User: The surface this antibody Fv covers, on a bacterial HxlR-family transcriptional regulator, is a largely acidic helical face with a hydrophobic patch and a neighbouring loop.

Target: MYKRKTLLDLSCGIRITMEIIGSKWKPCLIDALRETPKRPSQLHREIPEAISRVLDQNLRELEAHGIIEKKIYAELPPHSEYALTELGKSVLPLIDILDEWGENHRYIFEK

Starting design: VH: EVTLKESGPALVKPTQTLTLTCTFSGFSKKNKKRRFGWIRQPPGKALEWLANIFSEDIKRYNPSLKNRLTISKDTSKNQVVLTMTNMDPVDTATYYCARSKSDYFSVWGQGTMVTVSS VL: DIQMTQSPSSLSASVGDRVTITCLASEDLGLFVAWYQQKPGKAPKLLIYAGFALKSGVPSRFSGSGSGTDYTLTISSLQPEDFATYYCQQNKEYPWTFGGGTKVEIK

Predicted complex (target, then binder):
């Protein structure tokens, strides 16, 4: 029997939430998509301190969990963008609470 | 701390274009996301959302007014500008600019009263 | 457009009273609700965001609750500085809309 990571997370709502958004960049990626769909290159420019491969992996994981979806525009040339799903949009108030708490506790890192 | 101050004419004649400027200050160098909105309040009445700006490429307008509104941001001057065309006496209100930190207005200016009359 | 129906439009209360203000939305808002306080001649001030979360510096006597289409602001023990007009706001979708306001007056 091989090890299954996801079975350990299902007993706790906090662990379920962290399985979905619990990485350094996933909350930032969700926030970056708040107002409009964006191309991967736009998201990389908005988070320049992140390694591109890590952002791309985070985007794939968010897509796999149904938080974001890829939209394809039939323009010339054709292009694709990521957008929040309805499930993804429902996370935004949680992101806002996390952001406010973090801003009020910057002093932890400025010592 | 973030502060906002509205400026513009107190009196505008019907059909004229209103231009309001919001001057902001107090953003830290580390906070690069500077998002703003405009809200108005007619005397004794409820608040009405007008427009948001997140960047020069990302703007949202109240669709009941969208053909009359233009919002822009000049970060070099620390200013947000709202332009509203074809003013009418029903547009008499206090106009507020506010910081739209996320999906809510966390900091408001004092507001500026604009009266539209002949 | 999401309609926000706020009630009552006004109420009179005494210091120490528990005050409840209601907003009904025309559709499910989830946590996309904020509450503002406005004193006469002043700009609105954010009290509650994300449905229930207190803005930093807001007294704990203020609370937000509700789900679906029904949302409530409660002041557990009214203080003299709480006499003001209160507005709910939905920020689920544009255009962002406000309730009509509830004026809380001295009894």
């Amino acid at each position: 029997m091989y090890k299954r990571k996801t079975l350990l997370d299902l007993s706790c709502g906090i662990r379920i939430t962290m399985e979905i958004i619990g990485s350094k960049w996933k909350p930032c990626l969700i926030d970056a998509l708040r107002e409009t769909p964006k191309r991967p290159s736009q998201l990389h420019r908005e988070i320049p301190e992140a390694i591109s491969r890590v952002l791309d992996q985070n985007l794939r994981e968010l897509e796999a969990h149904g938080i974001i979806e890829k939209k394809i525009y039939a323009e010339l040339p054709p292009h694709s963008e990521y957008a929040l799903t309805e499930l993804g949009k429902s996370v935004l108030p949680l992101i806002d609470i996390l952001d406010e708490w973090g801003e009020n506790h910057r002093y932890i890192f400025e010592k | 701390e973030v502060t906002l101050k509205e400026s513009g004419p107190a009196l505008v004649k019907p059909t004229q274009t209103l231009t309001l400027t919001c001057t902001f200050s107090g953003f830290s160098k580390k906070n690069k996301k500077r998002r703003f909105g405009w809200i108005r309040q007619p005397p004794g009445k409820a608040l009405e959302w007008l427009a948001n700006i997140f960047s020069e490429d990302i703007k949202r307008y109240n669709p009941s007014l969208k053909n009359r509104l233009t919002i822009s941001k000049d970060t070099s001057k620390n200013q947000v500008v709202l332009t509203m065309t074809n003013m009418d006496p029903v547009d008499t209100a206090t106009y507020y600019c506010a910081r739209s930190k996320s999906d809510y207005f966390s900091v408001w200016g004092q507001g500026t009263m604009v009266t539209v009359s002949s | 457009d999401i309609q926000m129906t706020q009630s009552p439009s006004s109420l009179s209360a005494s210091v120490g009273d528990r005050v409840t203000i209601t907003c009904l939305a025309s559709e499910d808002l989830g946590l996309f609700v904020a509450w503002y306080q406005q004193k006469p001649g002043k700009a609105p001030k954010l009290l509650i965001y994300a449905g229930f979360a207190l803005k930093s510096g807001v007294p704990s006597r203020f609370s937000g609750s509700g789900s679906g289409t029904d949302y409530t602001l409660t002041i557990s023990s009214l203080q003299p500085e709480d006499f003001a007009t209160y507005y709910c706001q939905q920020n689920k979708e544009y255009p962002w809309t406000f309730g009509g306001g509830t004026k809380v007056e001295i009894k």

Numbering is sequential along each chain. Binder residues are marked VH or VL, and unmarked residues are the target's. What is the evidence?

Model: Every structure and every shift in binding is computed, not measured.

User: VH K101 forms salt bridges with D99, E100 and E103, and VH S102 hydrogen-bonds to D96. VL Y49 lies against D96, I97 and E100, and VL S56 grazes E100 and N104. Suppose someone swaps in VH K101V/S102M and VL Y49N/S56G. Is that an upgrade for binding?

Model: No, a large predicted downgrade, with no reliable placement on the target. Losing charge pairing and aromatic packing could explain it. The starting design remains the running best.

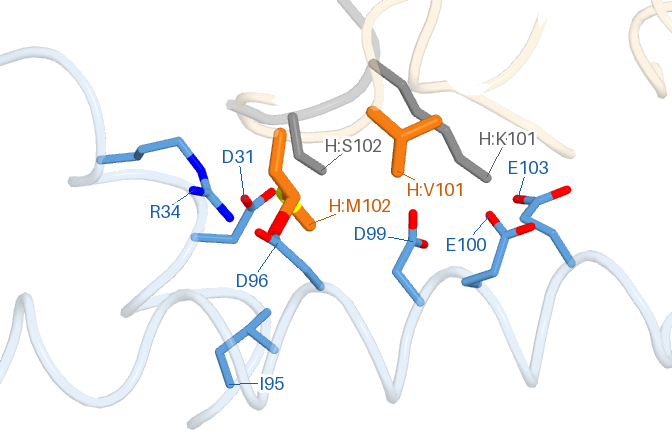
VH S102M/K101V near D96, D99, E100 and E103, with old side chains gray, new ones orange and target residues blue. Here and below, any dashes link polar atoms that lie close in one sampled model; the discussion ignores those that don't recur across predictions.

User: VH Y104 rests on D96. What verdict would you give VH Y104F?

Model: Neutral; predicted binding is flat, so the running best stands. Phenylalanine touches D96 and E100, suggesting that the hydroxyl is dispensable.

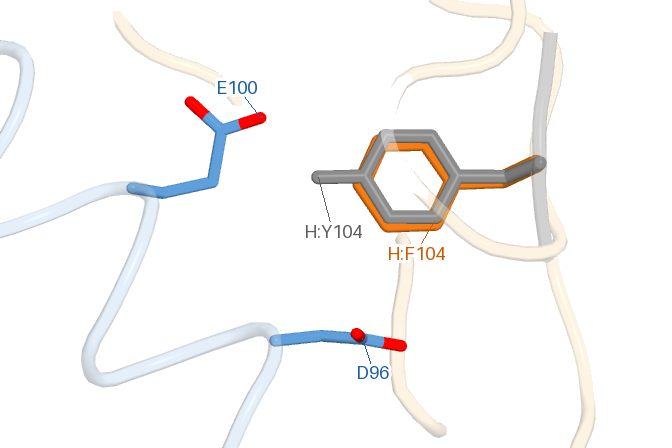
VH Y104F beside D96 and E100.

User: VH D103 pairs with R34 but sits near the acidic E35 and D96. VL K92 and VL E93 make no lasting contact. Should VH D103S with VL K92Y/E93N be considered a gain-of-binding mutant?

Model: Yes, it is predicted to gain binding and becomes the running best. VL Y92 hydrogen-bonds to E86 and leans on K89, which also bonds to that tyrosine's backbone and to VL N93. VH S103 only skims R34 and D96. New contacts and reduced repulsion may together outweigh the lost salt bridge.

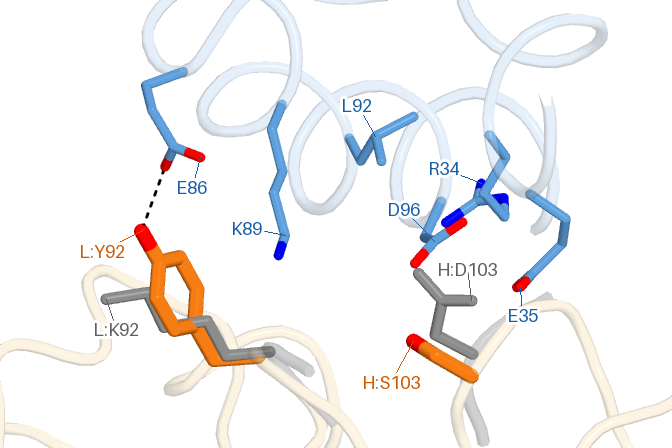
VH D103S and VL K92Y with R34, E35, E86, K89 and D96.

User: VH K30 has no stable target partner. Would VH K30Y be an upgrade?

Model: Yes, a predicted upgrade, and it is carried forward. The tyrosine meets R106 and E110 and hydrogen-bonds to the latter, probably helping by extending the interface.

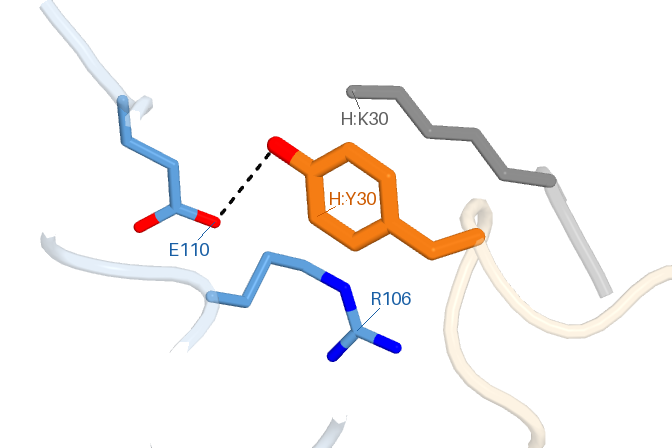
VH K30Y beside R106 and E110.

User: VH R60 holds E35 through a salt bridge and a bond to its backbone. VL L31 touches P93, VL F32 covers K89, L92 and P93, and VL A53 meets I97. What is your verdict on VH R60L with VL L31V/F32P/A53V?

Model: Very unfavourable; predicted binding plunges, and the mutant is dropped. No dependable pose emerges, plausibly because the holds on both loop and helix are disrupted.

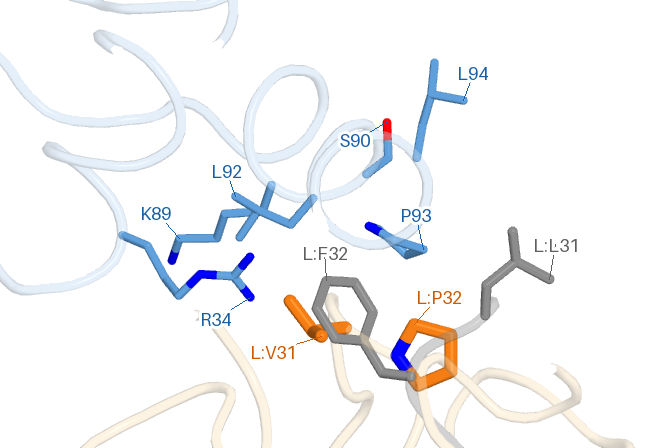
VL F32P/L31V near K89, S90, L92 and P93.

User: VH R35 sits near the similarly charged R34. Does VH R35W count as a gain of binding?

Model: No, it loses predicted binding and is set aside. Tryptophan settles against E35, while VH F54 and VH I58 lose their contacts with that loop. This apparently costs more than is gained elsewhere, including a bridge from VH R34 to E103.

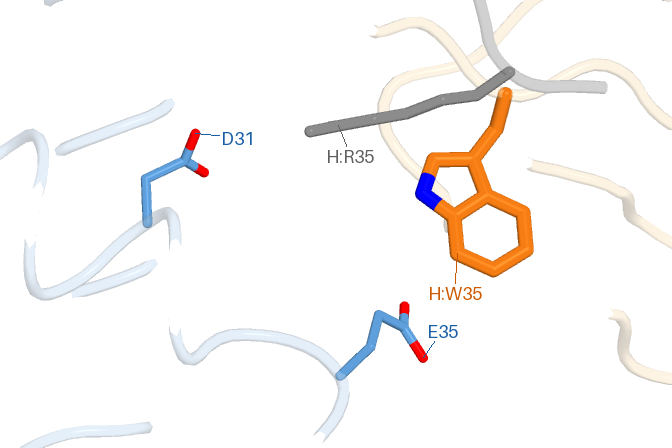
VH R35W with D31 and E35.

User: VH R35 therefore still neighbours R34. VH S102 hydrogen-bonds to R34 and D96, VH S103 brushes both, and VH Y104 rests on D96. Suppose someone swaps in VH R35W/S102G/S103Y/Y104F. Is that an upgrade?

Model: Yes, a computed upgrade and the new running best. VH Y103 fits against R34, E35 and L92, hydrogen-bonding to E35 and the R34 backbone. VH W35 now lies on R34, VH F104 stays on D96, and VH G102 hardly engages. Glycine may make room for the larger rings, but no substitution can take sole credit, and tryptophan's effect may depend on its neighbours.

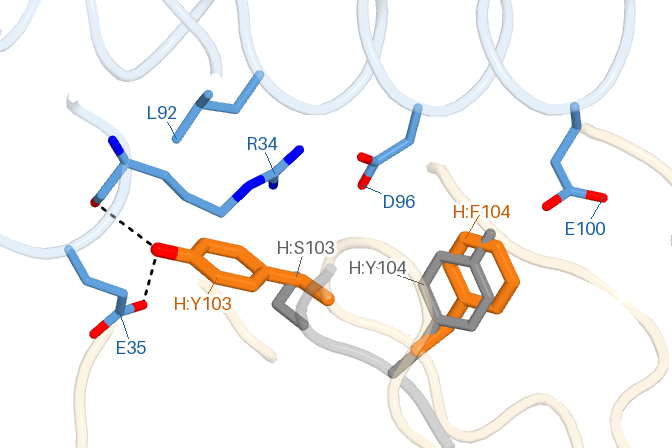
VH S103Y/Y104F with R34, E35, L92, D96 and E100.

User: VH N31 makes no persistent contact. How would you judge VH N31D?

Model: Neutral; modelled binding is about level, and it is not kept. The aspartate lies near E103, but any repulsion seems to matter little.

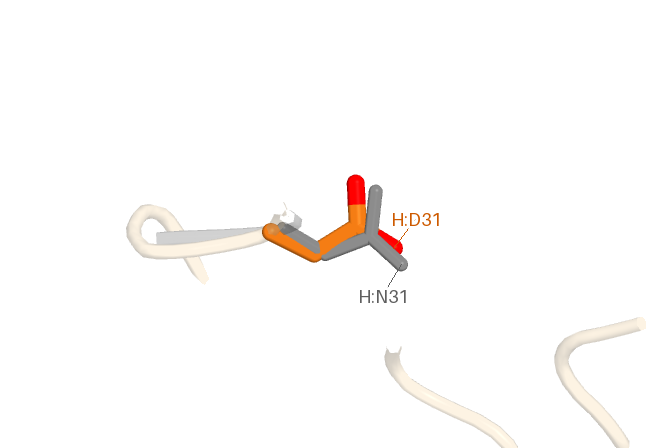
VH N31D, with no target residue close enough to draw.

User: VH I58 touches E35 and T36, VH G102 skims R34 and D96, and VL F32 spans K89, S90, L92 and P93. Is VH I58V/G102E with VL F32Y a gain-of-binding mutant?

Model: No, the predicted loss is large, so the running best holds. VH V58 loses the loop, and VH E102 meets R34 but approaches D31, D96 and D99. VL Y32 bonds to the K89 backbone yet gives up S90 and L92. Crowded negative charge and thinner packing are likely contributors.

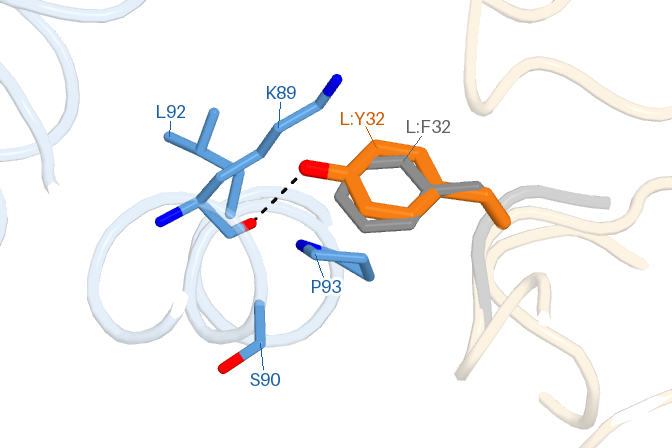
VL F32Y against K89, S90, L92 and P93.

User: VH R60 grips both the side chain and backbone of E35. Would swapping in VH R60H be an upgrade?

Model: No, a predicted downgrade, so arginine stays. Histidine hydrogen-bonds to E35 without a salt bridge, and VL Y94 stops resting against E35. Arginine's reach and charge appear to suit this site.

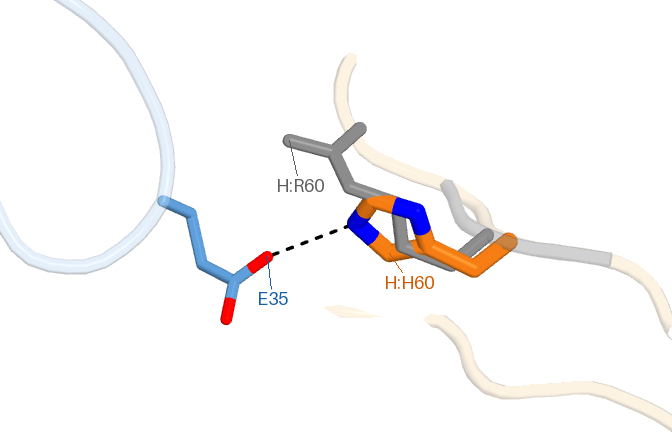
VH R60H beside E35.

User: VH W35 lies on R34, VH R60 holds E35, and VL F32 covers the patch around P93. What verdict does VH W35P/R60K with VL F32L get?

Model: Strongly unfavourable; computed binding falls steeply, and it is discarded. Proline makes no stable contact, lysine scarcely reaches E35 and T36, and leucine keeps only L92 and P93. VH K33 loses its bridge to D31 while VH E56 gains one to R45, suggesting that the binder shifts.

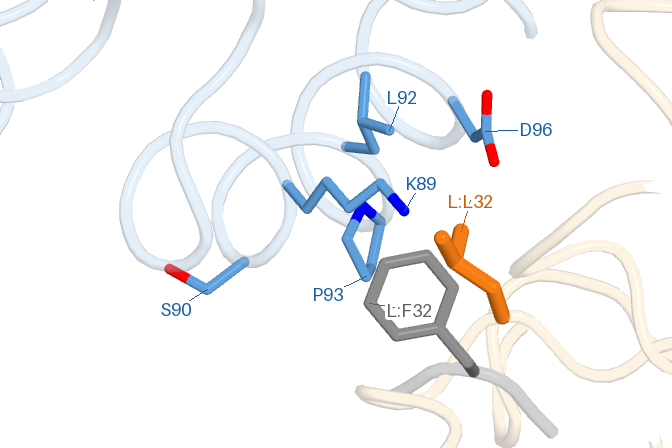
VL F32L with K89, S90, L92, P93 and D96.

User: VH F54 touches E35, VL L31 touches P93, and VL Y92 engages E86 and K89. Should VH F54Q with VL L31F/Y92Q be considered a gain?

Model: No, it is predicted to lose heavily and is not adopted. VH Q54 hydrogen-bonds to E35 and VL F31 still meets P93, but VL Q92 disengages and VH Y103 loses E35. The missing tyrosine contacts may explain the drop.

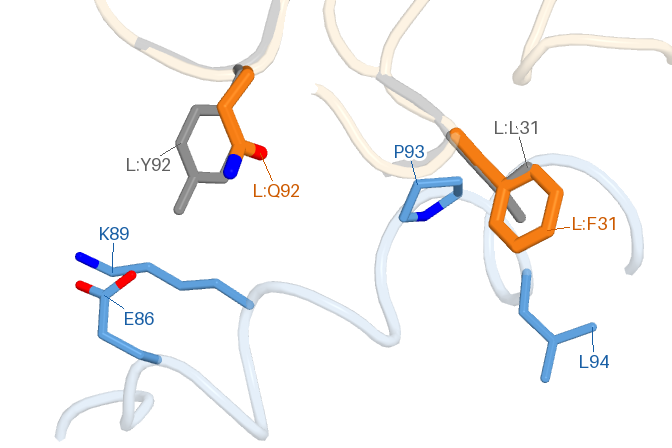
VL Y92Q/L31F with E86, K89, P93 and L94.

User: VH Y30 rests on R106, VH I58 on E35 and T36, and VH Y103 on R34, E35 and L92. VL S56 grazes N104. Suppose someone swaps in VH Y30E/I58T/Y103E and VL S56Y. Is that an upgrade?

Model: No, a severe predicted downgrade, leaving the running best unchanged. VH E30 loses contact, VH T58 merely brushes T36, and VH E103 pairs with R34 but sits near E35. VL Y56 gains contacts with E100 and N104, apparently too little to offset repulsion and lost packing.

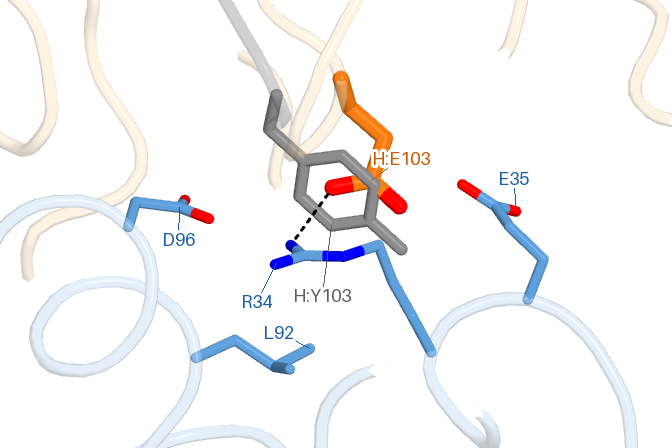
VH Y103E among R34, E35, L92 and D96.

User: VL F32 covers the P93 patch, VL Y49 meets I97 and E100, VL S56 skims N104, and VL Y92 holds E86 and K89. What is the verdict on VL F32E/Y49P/S56G/Y92A?

Model: Highly unfavourable; expected binding drops sharply, and nothing is kept. No trustworthy pose is available to explain it, though stripping aromatic rings from the helical face is a plausible cause.

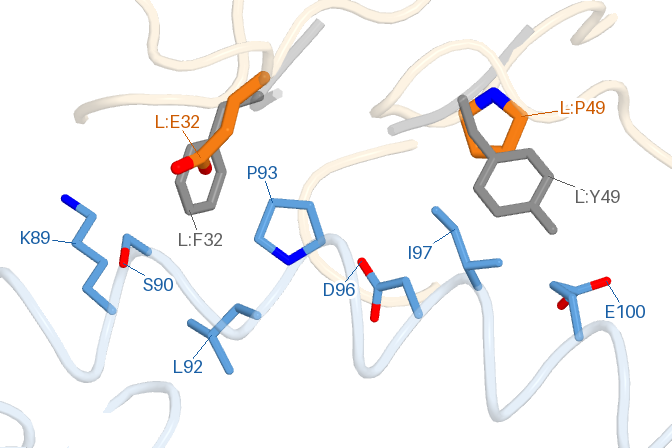
VL F32E/Y49P laid onto the earlier design's pose, near K89, P93, I97 and E100.

User: VH R60 pairs with E35, VH F104 touches D96, and VL F32 spans K89, S90, L92 and P93. Is VH R60H/F104P with VL F32L a gain-of-binding mutant?

Model: No, predicted binding is far weaker and the placement uncertain, so it is rejected. The histidine is unfavourable even alone; proline may also distort CDR-H3, and leucine may cover less of the helix.

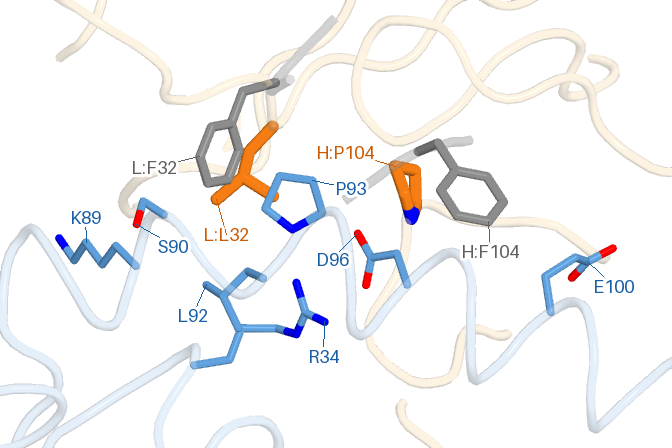
VL F32L and VH F104P near K89, L92, P93, D96 and E100.

User: Which design is best overall?

Model: The one carrying VH K30Y/R35W/S102G/D103Y/Y104F and VL K92Y/E93N. It is predicted to bind far better than the start, with a confidently modelled interface.

Final design: VH: EVTLKESGPALVKPTQTLTLTCTFSGFSKYNKKRWFGWIRQPPGKALEWLANIFSEDIKRYNPSLKNRLTISKDTSKNQVVLTMTNMDPVDTATYYCARSKGYFFSVWGQGTMVTVSS VL: DIQMTQSPSSLSASVGDRVTITCLASEDLGLFVAWYQQKPGKAPKLLIYAGFALKSGVPSRFSGSGSGTDYTLTISSLQPEDFATYYCQQNYNYPWTFGGGTKVEIK

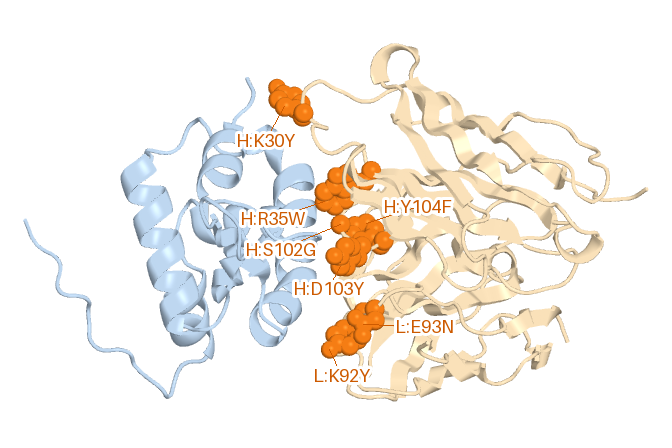
The final complex, with the target pale blue, the binder pale orange and side chains that differ from the start as orange spheres.

User: What does this target want from a binder?

Model: The predictions favour aromatic coverage supported by well-placed positive charges. At the target's loop, that means VH R60 paired with E35, alongside VH Y103, VH F54 and VH I58. VH W35 appears in an improvement only together with the CDR-H3 substitutions.

On the helical face, they favour VL F32 over P93, VL Y49 over I97, VL Y92 and VL N93 at K89, and VH Y30 reaching R106. VH K101 and VH K33 supply salt bridges, and VH position 104 accepts tyrosine or phenylalanine.

They disfavour shortening VH R60, adding acids to CDR-H3 near E35 or D96, and replacing interface rings with proline or small side chains. Apart from VH R60H, those warnings rest on combined substitutions, so the cost at each position remains an inference.